Mutating a minibinder against an AAA family ATPase from Pseudomonadota

Target sequence, possibly a single domain of the ATPase: MKKLIFLYGPPAVGKLTIGRLLAEKMGATLFHNHLTYDVAMAVLPPDSAFSTLRRFACQLRLYAIALLFAEDERDLITTFCYEGAKDDGYIEAIKTLCAEQGVTPFFVQLRSDEAHLLNRVENADRQQFGKVNTQDKLKEILKNYDYADTIDAAHHRSLHTSALTPHEAAEQLLDWFSSY

Starting binder sequence: MSELVEIAFELAFDALSRTPDGTPLSRELTRLAHALWRADRDGDDERVDELAQRILDRIRRAR

This is the structural model for those sequences.
């Protein structure tokens, strides 16, 4: 059974970190959200409106996913920062692609408490920049973001990562996928 | 791409998706995101840190 693993959740929750571990453990392809923004930024004029960048990145991502379903025998992992109903057009496009290609989509919501998110950022910042102000800034920003909305889908799981290492989170998800 | 850079882009793109085109915030964050992308490609770690911080500061001030 060919699978799409759709990891979503707030900034800093570890979508890419867990996605990389899943890809390694499953032998799956990782096609994370930022890859098509890289293309958009490389080819569109620097003064392009963001709506143009977003449209370019989203359309390219859907096309690339359709090609990967057709050309790559491996399971696919993708990431997304779901903000609620405004993103449902993209979610329905993903579901449609999966149905057309005989791919089974698994939607995974990664959730974490604020303290865990801040600790991940502090560890990353300390490795590269050694600054404390980044944690305080992120704390203020995250207070104003609402990531509680869930995607309505047949195969859906919410996973709290606050007490899990990234490796433990990936293993729990693998156990869940393999039950089908 | 480092985890801090990933987080800065995620926050910038999220804020931009909530902001009308052509506003000062939209233009500033888009310019900062482009600059961060280029600095990251160039391996200019000091500038990457500076731009990530400016993105966070600009988003915070909009609140």
């Amino acid at each position: 059974m060919k699978k799409l693993i759709f990891l979503y959740g707030p900034p800093a929750v570890g979508k890419l970190t867990i996605g990389r571990l899943l890809a390694e453990k499953m032998g799956a392809t990782l096609f994370h959200n930022h890859l098509t923004y890289d293309v958009a930024m490389a080819v569109l004029p620097p003064d392009s409106a963001f709506s143009t960048l977003r449209r370019f990145a989203c359309q390219l991502r859907l096309y690339a996913i359709a090609l990967l379903f057709a050309e790559d025998e491996r399971d696919l992992i993708t990431t997304f920062c779901y903000e609620g109903a405004k993103d449902d057009g993209y979610i329905e496009a993903i579901k449609t692609l999966c149905a057309e290609q005989g791919v089974t989509p698994f939607f995974v919501q990664l959730r974490s408490d604020e303290a865990h998110l801040l600790n991940r950022v502090e560890n990353a910042d300390r490795q590269q920049f050694g600054k404390v102000n980044t944690q305080d800034k992120l704390k203020e920003i995250l207070k104003n973001y609402d990531y509680a909305d869930t995607i309505d889908a047949a195969h859906h799981r919410s996973l709290h990562t606050s007490a899990l290492t990234p490796h433990e989170a990936a293993e729990q998800l693998l156990d869940w996928f393999s039950s089908y | 791409m480092s985890e801090l850079v990933e987080i800065a882009f995620e926050l910038a793109f999220d804020a931009l998706s909530r902001t009308p085109d052509g506003t000062p915030l939209s233009r500033e964050l888009t310019r900062l995101a482009h600059a961060l992308w280029r600095a990251d490609r160039d391996g200019d770690d000091e500038r990457v840190d500076e731009l990530a911080q400016r993105i966070l500061d600009r988003i915070r001030r909009a609140r």

All structures and outcomes below were computed from models of the binding interface, and none was measured.

1. The starting binder was the first baseline for comparison, and E6D/Q53R was made in it. Its Glu6, in helix 1, lay against the target's Leu16, and its Gln53, in helix 3, hydrogen-bonded to the target's Thr134 and Lys137. With these mutations, the binder was predicted to bind worse, and the baseline was kept. Asp6 only grazed the target, while Arg53 gave up both hydrogen bonds and rested on the target's Phe129. A positive side chain was probably a poor neighbor for that lysine.

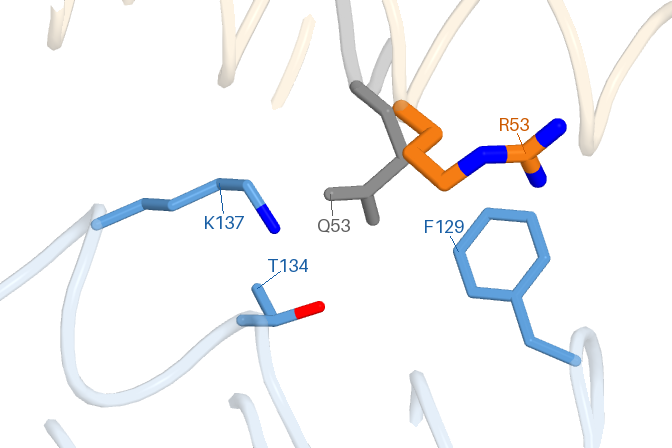
Q53R near the target's Phe129, Thr134 and Lys137, with the old side chain gray, the new one orange and target residues blue. These views use one predicted model apiece and draw its polar contacts as dashes; the text counts only contacts that most of the models share.

2. The next design was L4R/F13I/T30V. In helix 1, Leu4 touched the target's Phe129, and Phe13 its His34, Tyr37, Met41 and Phe50; Thr30, in helix 2, made only faint contact. For predicted binding, the set was beneficial, and it became the baseline. Arg4 met the target's Gln128, the smaller Ile13 kept Tyr37 and Phe50, and Val30 settled against Phe50 and Leu53. Exchanging a hydroxyl for a methyl at position 30 plausibly suited this nonpolar patch, though no mutation was tested alone.

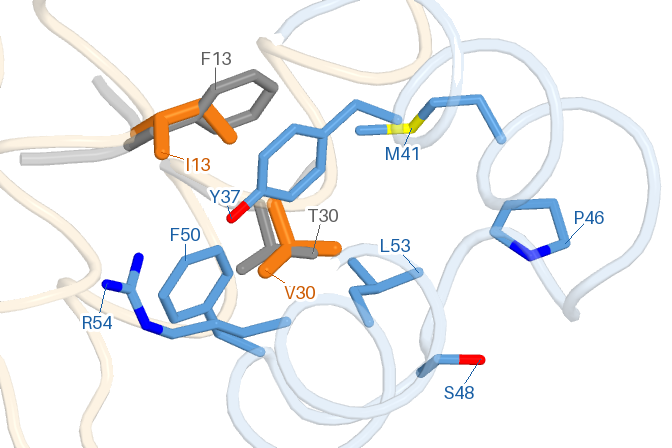
F13I and T30V beside the target's Tyr37, Met41, Phe50 and Leu53.

3. F9R/Q53D replaced Phe9, which lay on the target's His34, Tyr37 and Met41, and Gln53, still hydrogen-bonded to its Thr134 and Lys137. In the model, this variant probably bound more strongly, and both mutations were carried forward. Arg9 retained the His34 and Met41 contacts and formed a salt bridge with the target's Asp38, while Asp53 formed one with Lys137. Matching a charge at each site was the likely advantage.

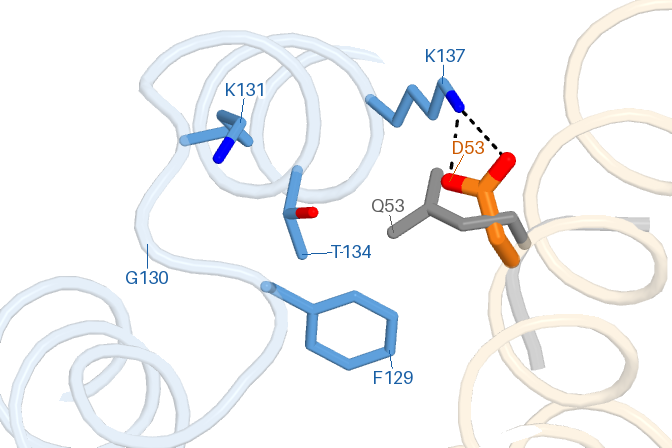
Q53D with the target's Phe129, Thr134 and Lys137.

4. E10D/A33L shortened Glu10, which touched the target's Pro11 and bonded to its Lys15 and His34, and enlarged Ala33 of helix 2, which scarcely reached its Met41. Compared with the baseline, the pair produced tighter predicted binding and was adopted. Asp10 preserved those interactions and added the target's Cys81, and Leu33 made firm contact with Met41. The binder's Arg9 also gained hydrogen bonds to the target's His34. A snugger acid, fuller nonpolar packing or both may have helped.

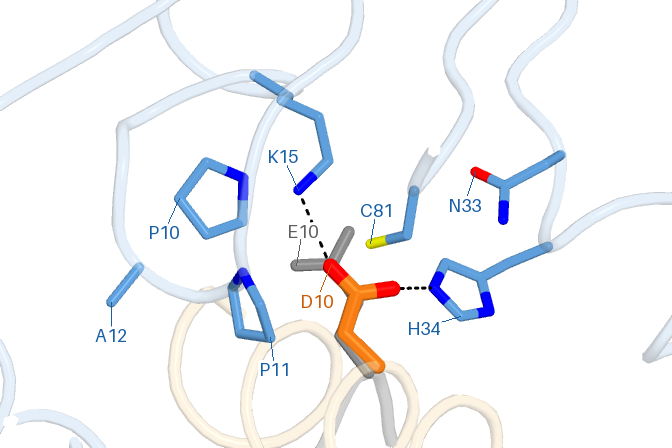
E10D among the target's Pro11, Lys15, His34 and Cys81.

5. In E6D/R63G, the residues replaced were Glu6, which lay on the target's Leu16 and hydrogen-bonded to its backbone, and the terminal Arg63, which brushed the target's Ile141, Asn144 and Tyr145. Computed affinity decreased relative to the baseline, so neither mutation was kept. Asp6 traded the backbone bond for one to the target's His34, and the binder's Arg9 lost a bond to that histidine. Since Arg63 had made little contact, the shorter acid was the likelier cause.

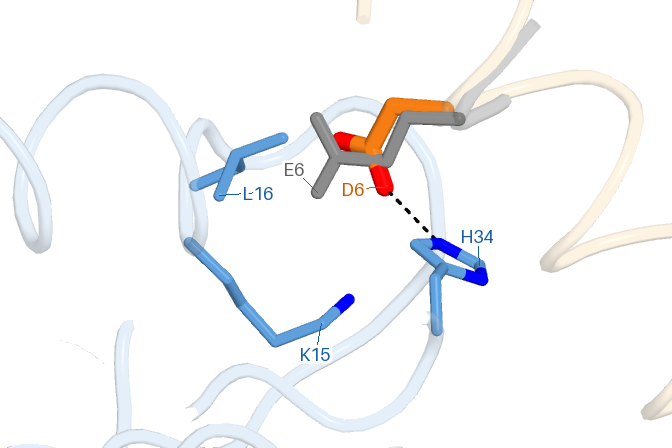
E6D near the target's Lys15, Leu16 and His34.

6. D14S/L16A/L51V altered Asp14, hydrogen-bonded to the target's Tyr145 but close to its negative Glu83; Leu16, which touched the target's Phe50; and Leu51, which had no lasting contact. The combination appeared neutral in the prediction, and the baseline stood. Ser14 bonded to the target's Glu83 and Tyr147, Ala16 still reached Phe50, and Val51 stayed clear. Relief of charge repulsion may have been offset by hydrogen bonds lost at binder positions 9, 17 and 53.

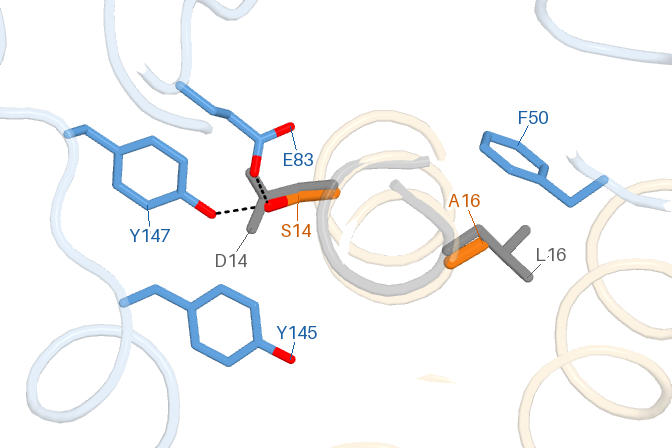
D14S and L16A with the target's Phe50, Glu83, Tyr145 and Tyr147.

7. S17D/R60E introduced two acids. Ser17 had hydrogen-bonded to the target's Arg54 and Lys86, and Arg60 in helix 3 had paired with its Glu140 while lying near its positive Lys137. So mutated, the binder was expected to bind about equally well, and the baseline was unchanged. Asp17 gained a salt bridge to Arg54 but approached the target's Glu83. Glu60 shed both the repulsion from Lys137 and the bridge to Glu140. Gains and losses seemed to cancel.

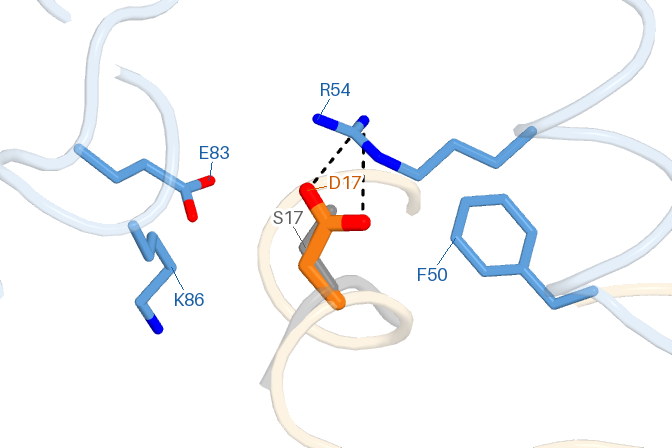
S17D beside the target's Arg54, Glu83 and Lys86.

8. E6D/D57N/I59L changed Glu6, bonded to the backbone of the target's Leu16, along with two helix 3 residues: Asp57, salt-bridged to the target's Lys137, and Ile59, resting on its Ile141. As far as modelled binding went, this was strongly detrimental, and it was discarded. Asp6 reached the target's Arg20 but lost the backbone bond, Asn57 offered Lys137 only an uncharged hydrogen bond, and Leu59 kept its contact. Neutralizing position 57 probably compounded a cost at position 6.

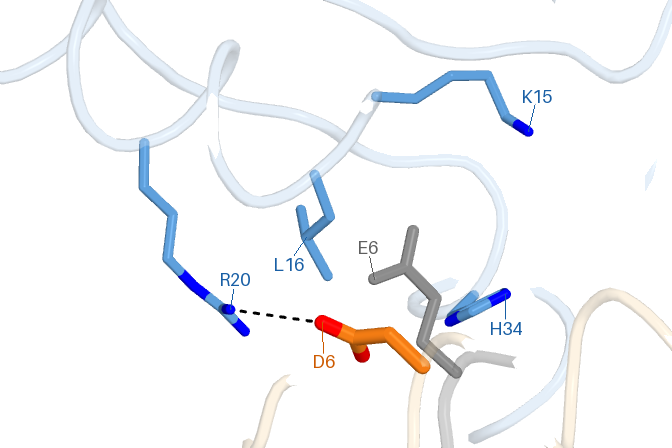
E6D with the target's Leu16, Arg20 and His34.

9. D10M/D53L put nonpolar side chains in place of Asp10, paired with the target's Lys15, and Asp53, bonded to its Thr134 and Lys137. The variant was computed to bind less strongly and was not retained. Met10 still touched the target's Pro11, His34 and Cys81, and Leu53 lay on its Phe129 and Thr134, but both salt bridges were gone. Packing apparently could not substitute for charge pairing at one or both sites.

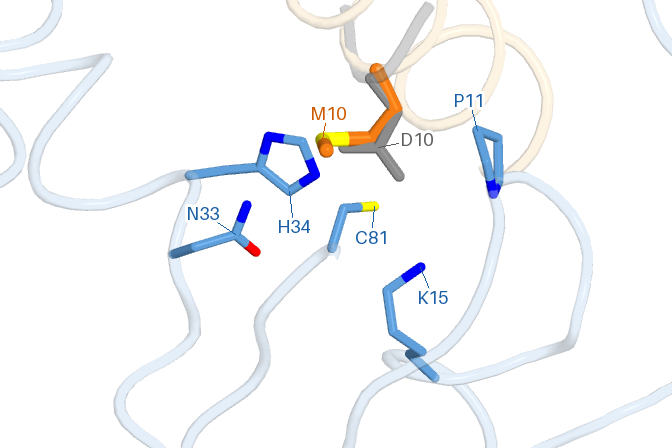
D10M among the target's Pro11, Lys15, His34 and Cys81.

10. E6M/V30N/D53A replaced Glu6 at the target's Leu16, Val30 on its Phe50, and Asp53 at its Thr134 and Lys137. Against the baseline, it gave looser predicted binding and was set aside. Met6 touched the target's Leu16 and His34 without the backbone hydrogen bond, and Ala53 lost steady contact altogether. Asn30 kept Phe50 and bonded to the backbone of the target's Ser48, which seemingly could not repay the polar interactions removed.

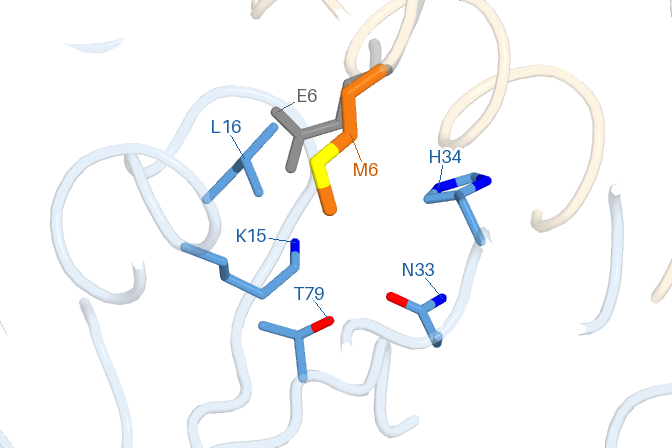
E6M near the target's Lys15, Leu16 and His34.

11. The next design was S17A/D21S/R63Y. Ser17 bonded to the target's Arg54 and Lys86, and Arg63 made only glancing contacts. Asp21, in the loop after helix 1, hydrogen-bonded to the backbone of the target's Phe50 and Ser51 and to the Ser51 side chain. Predicted affinity fell far below that of the baseline, which was retained. Tyr63 found the target's Lys137 and Ile141, but Ala17 and Ser21 hardly touched anything. Losing their hydrogen bonds probably loosened this end of the helix.

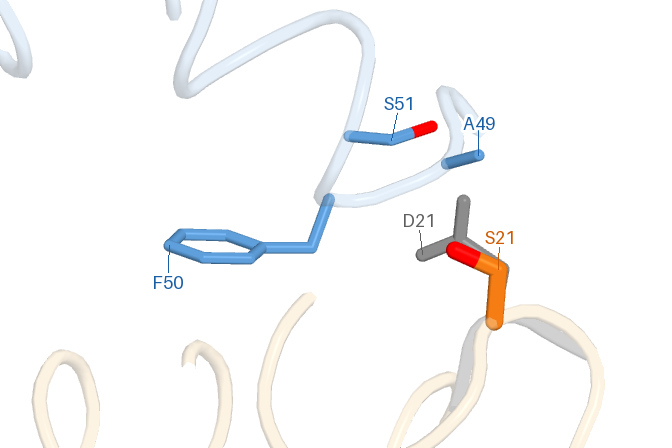
D21S at the target's Ala49, Phe50 and Ser51, with the old binder laid onto the new pose.

12. D14E/L33I varied Asp14, between the target's Tyr145 and Glu83, and Leu33, on its Met41. According to the model, the pair made little difference to binding, and the baseline remained. Glu14 kept both the hydrogen bond to Tyr145 and the unfavorable closeness to Glu83, while Ile33 still covered Met41. Conserving the chemistry at both sites was presumably enough.

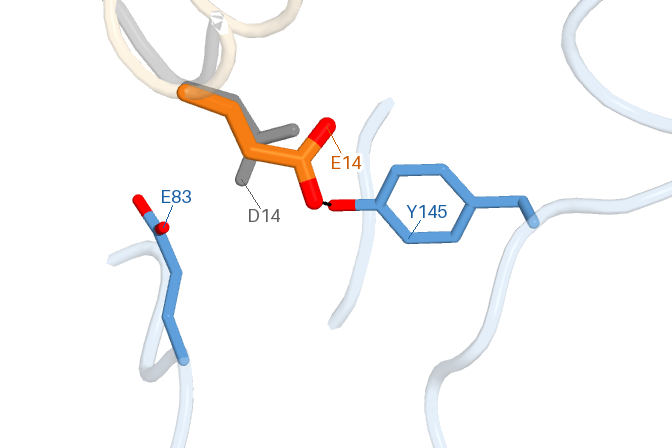
D14E with the target's Glu83 and Tyr145.

13. E3K/L16Y/R60Q changed Glu3, in slight contact with the target's Thr17 and Arg120; Leu16, on its Phe50; and Arg60, bridged to its Glu140. With these mutations, the binder was predicted to bind much worse, so they were dropped. Lys3 lay on Thr17, Tyr16 added a bond to the backbone of the target's Ser51, and Gln60 lost Glu140. That bridge had also vanished in design 7 without net cost. The charge reversal near Arg120 or the bulky tyrosine was therefore more suspect, particularly as the binder's Asp14 and Ser17 lost hydrogen bonds.

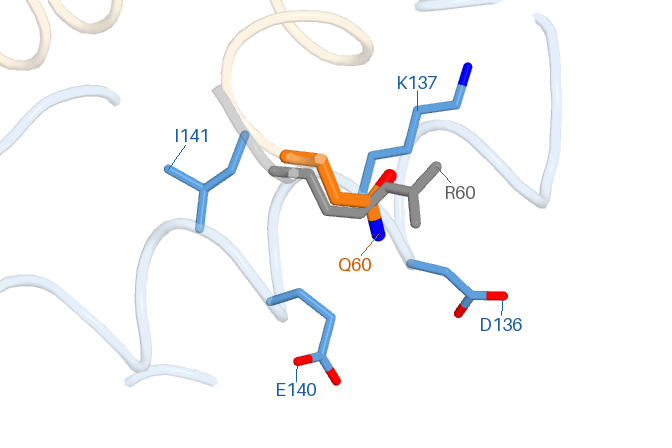
R60Q beside the target's Lys137, Glu140 and Ile141.

14. L56S/R63Y replaced Leu56, which lay against the target's Lys137, Leu138 and Ile141, and the loosely engaged Arg63. For computed binding, the change was roughly neutral, and it was not carried forward. Ser56 gave up most of that packing, while Tyr63 touched the target's Asn144. The contacts did not readily explain this tolerance. Still, the result suggested that R63Y was not the main liability in design 11.

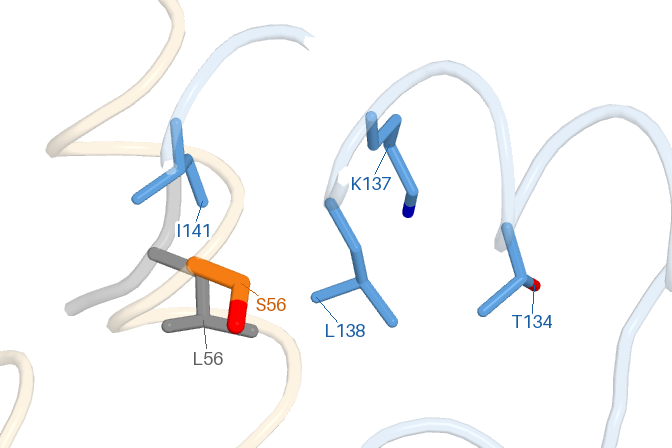
L56S near the target's Lys137, Leu138 and Ile141.

15. D10S/D57Y exchanged Asp10 and Asp57, the salt-bridge partners of the target's Lys15 and Lys137, respectively. The modelled variant probably bound less strongly, and the baseline held. Ser10 kept the target's Pro11 and the hydrogen bond to its His34, while Tyr57 moved to its Phe129. Neither could pair with a lysine by charge, which likely accounted for the decline.

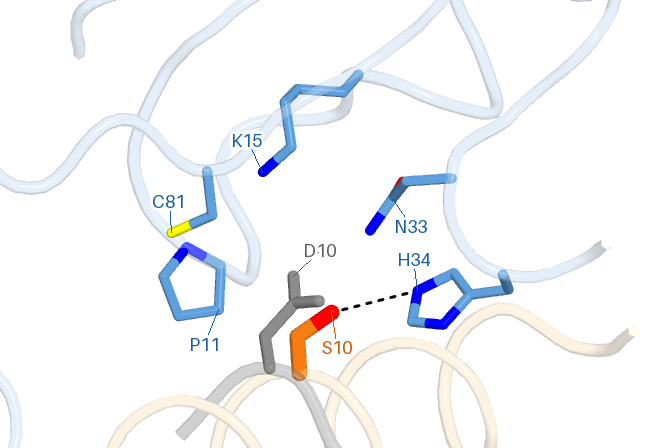
D10S among the target's Pro11, Lys15, His34 and Cys81.

16. D10G/D21G removed the side chains of Asp10, at the target's Lys15 and His34, and Asp21, at its Ala49, Phe50 and Ser51. Relative to the baseline, this produced looser predicted binding and was not adopted. Gly10 merely grazed the target, and Gly21 had no lasting contact. Two polar anchors had gone, and glycine may also have made helix 1 less stable.

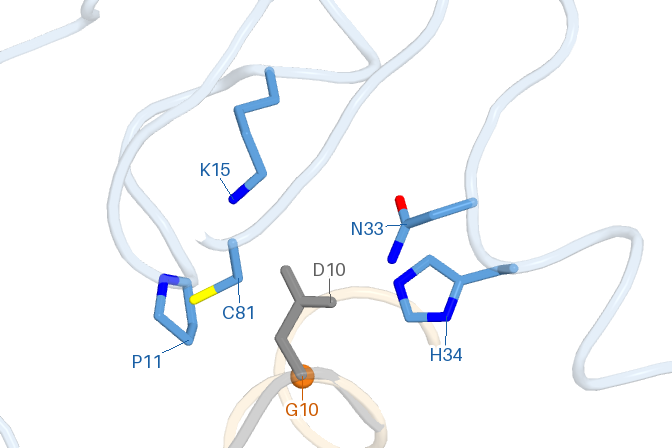
D10G with the target's Pro11, Lys15, His34 and Cys81.

17. R18V/D21P changed Arg18, which only brushed the target's Glu83 and Lys86, and Asp21, hydrogen-bonded to its Phe50 and Ser51. Computed affinity dropped sharply, and the baseline was kept. The binder shifted on the target, Val18 made little contact, Pro21 made none that lasted, and the binder's Ser17 lost its bond to the target's Arg54. As in designs 11 and 16, losing the loop aspartate was a likely cause.

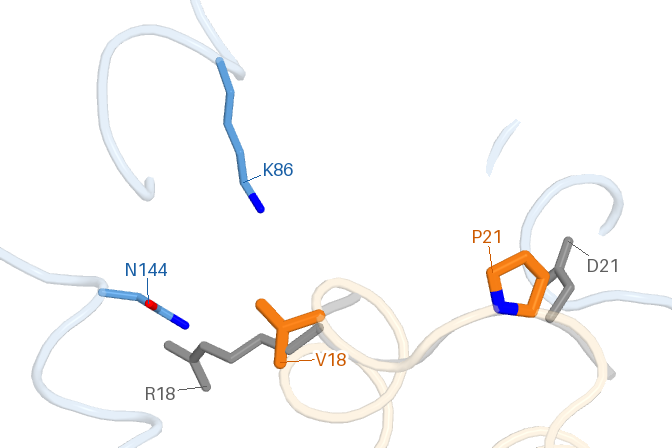
D21P and R18V, shown with the target's Lys86 and Asn144 and with the old binder laid onto the new pose.

Design 4 was the best overall. It carried L4R/F9R/E10D/F13I/T30V/A33L/Q53D and was predicted to bind far better than the starting binder, with a confidently modelled interface.

Final binder sequence: MSERVEIARDLAIDALSRTPDGTPLSRELVRLLHALWRADRDGDDERVDELADRILDRIRRAR

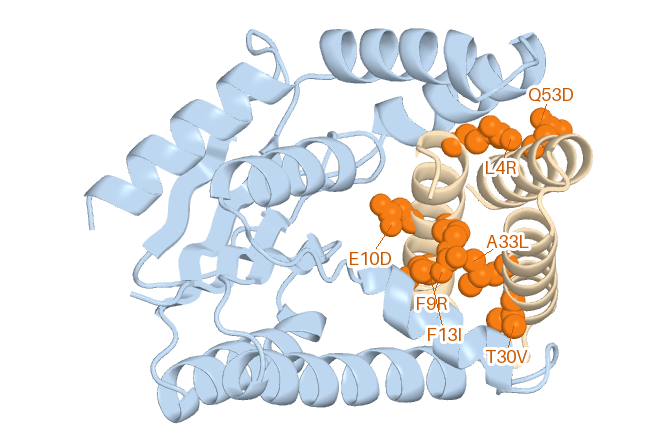
The final complex, with the target pale blue, the binder pale orange and side chains that differ from the start as orange spheres.

For this target, the predictions favored well-placed charges around a nonpolar patch, although mutations always came in groups and single effects remain inferences. The preferred binder had aspartate at position 10 for the target's Lys15 and His34, at 21 for its Phe50 backbone and Ser51, and at 53 and 57 for its Lys137. It also had glutamate at 6 to reach the target's Leu16 backbone, arginine at 9 for its Asp38, and serine or aspartate at 17 for its Arg54. Aliphatic side chains at binder positions 13, 30 and 33 suited the target's Tyr37, Met41 and Phe50, with the unchanged Trp37 of the binder packing nearby.

Binder positions 14, 51, 56, 60 and 63 each tolerated some substitution. The predictions argued against shortening Glu6, placing a positive charge at 53, or combining lysine at 3 with tyrosine at 16 and glutamine at 60. Most consistently, they disfavored uncharged replacements for the aspartates at 10, 21, 53 and 57.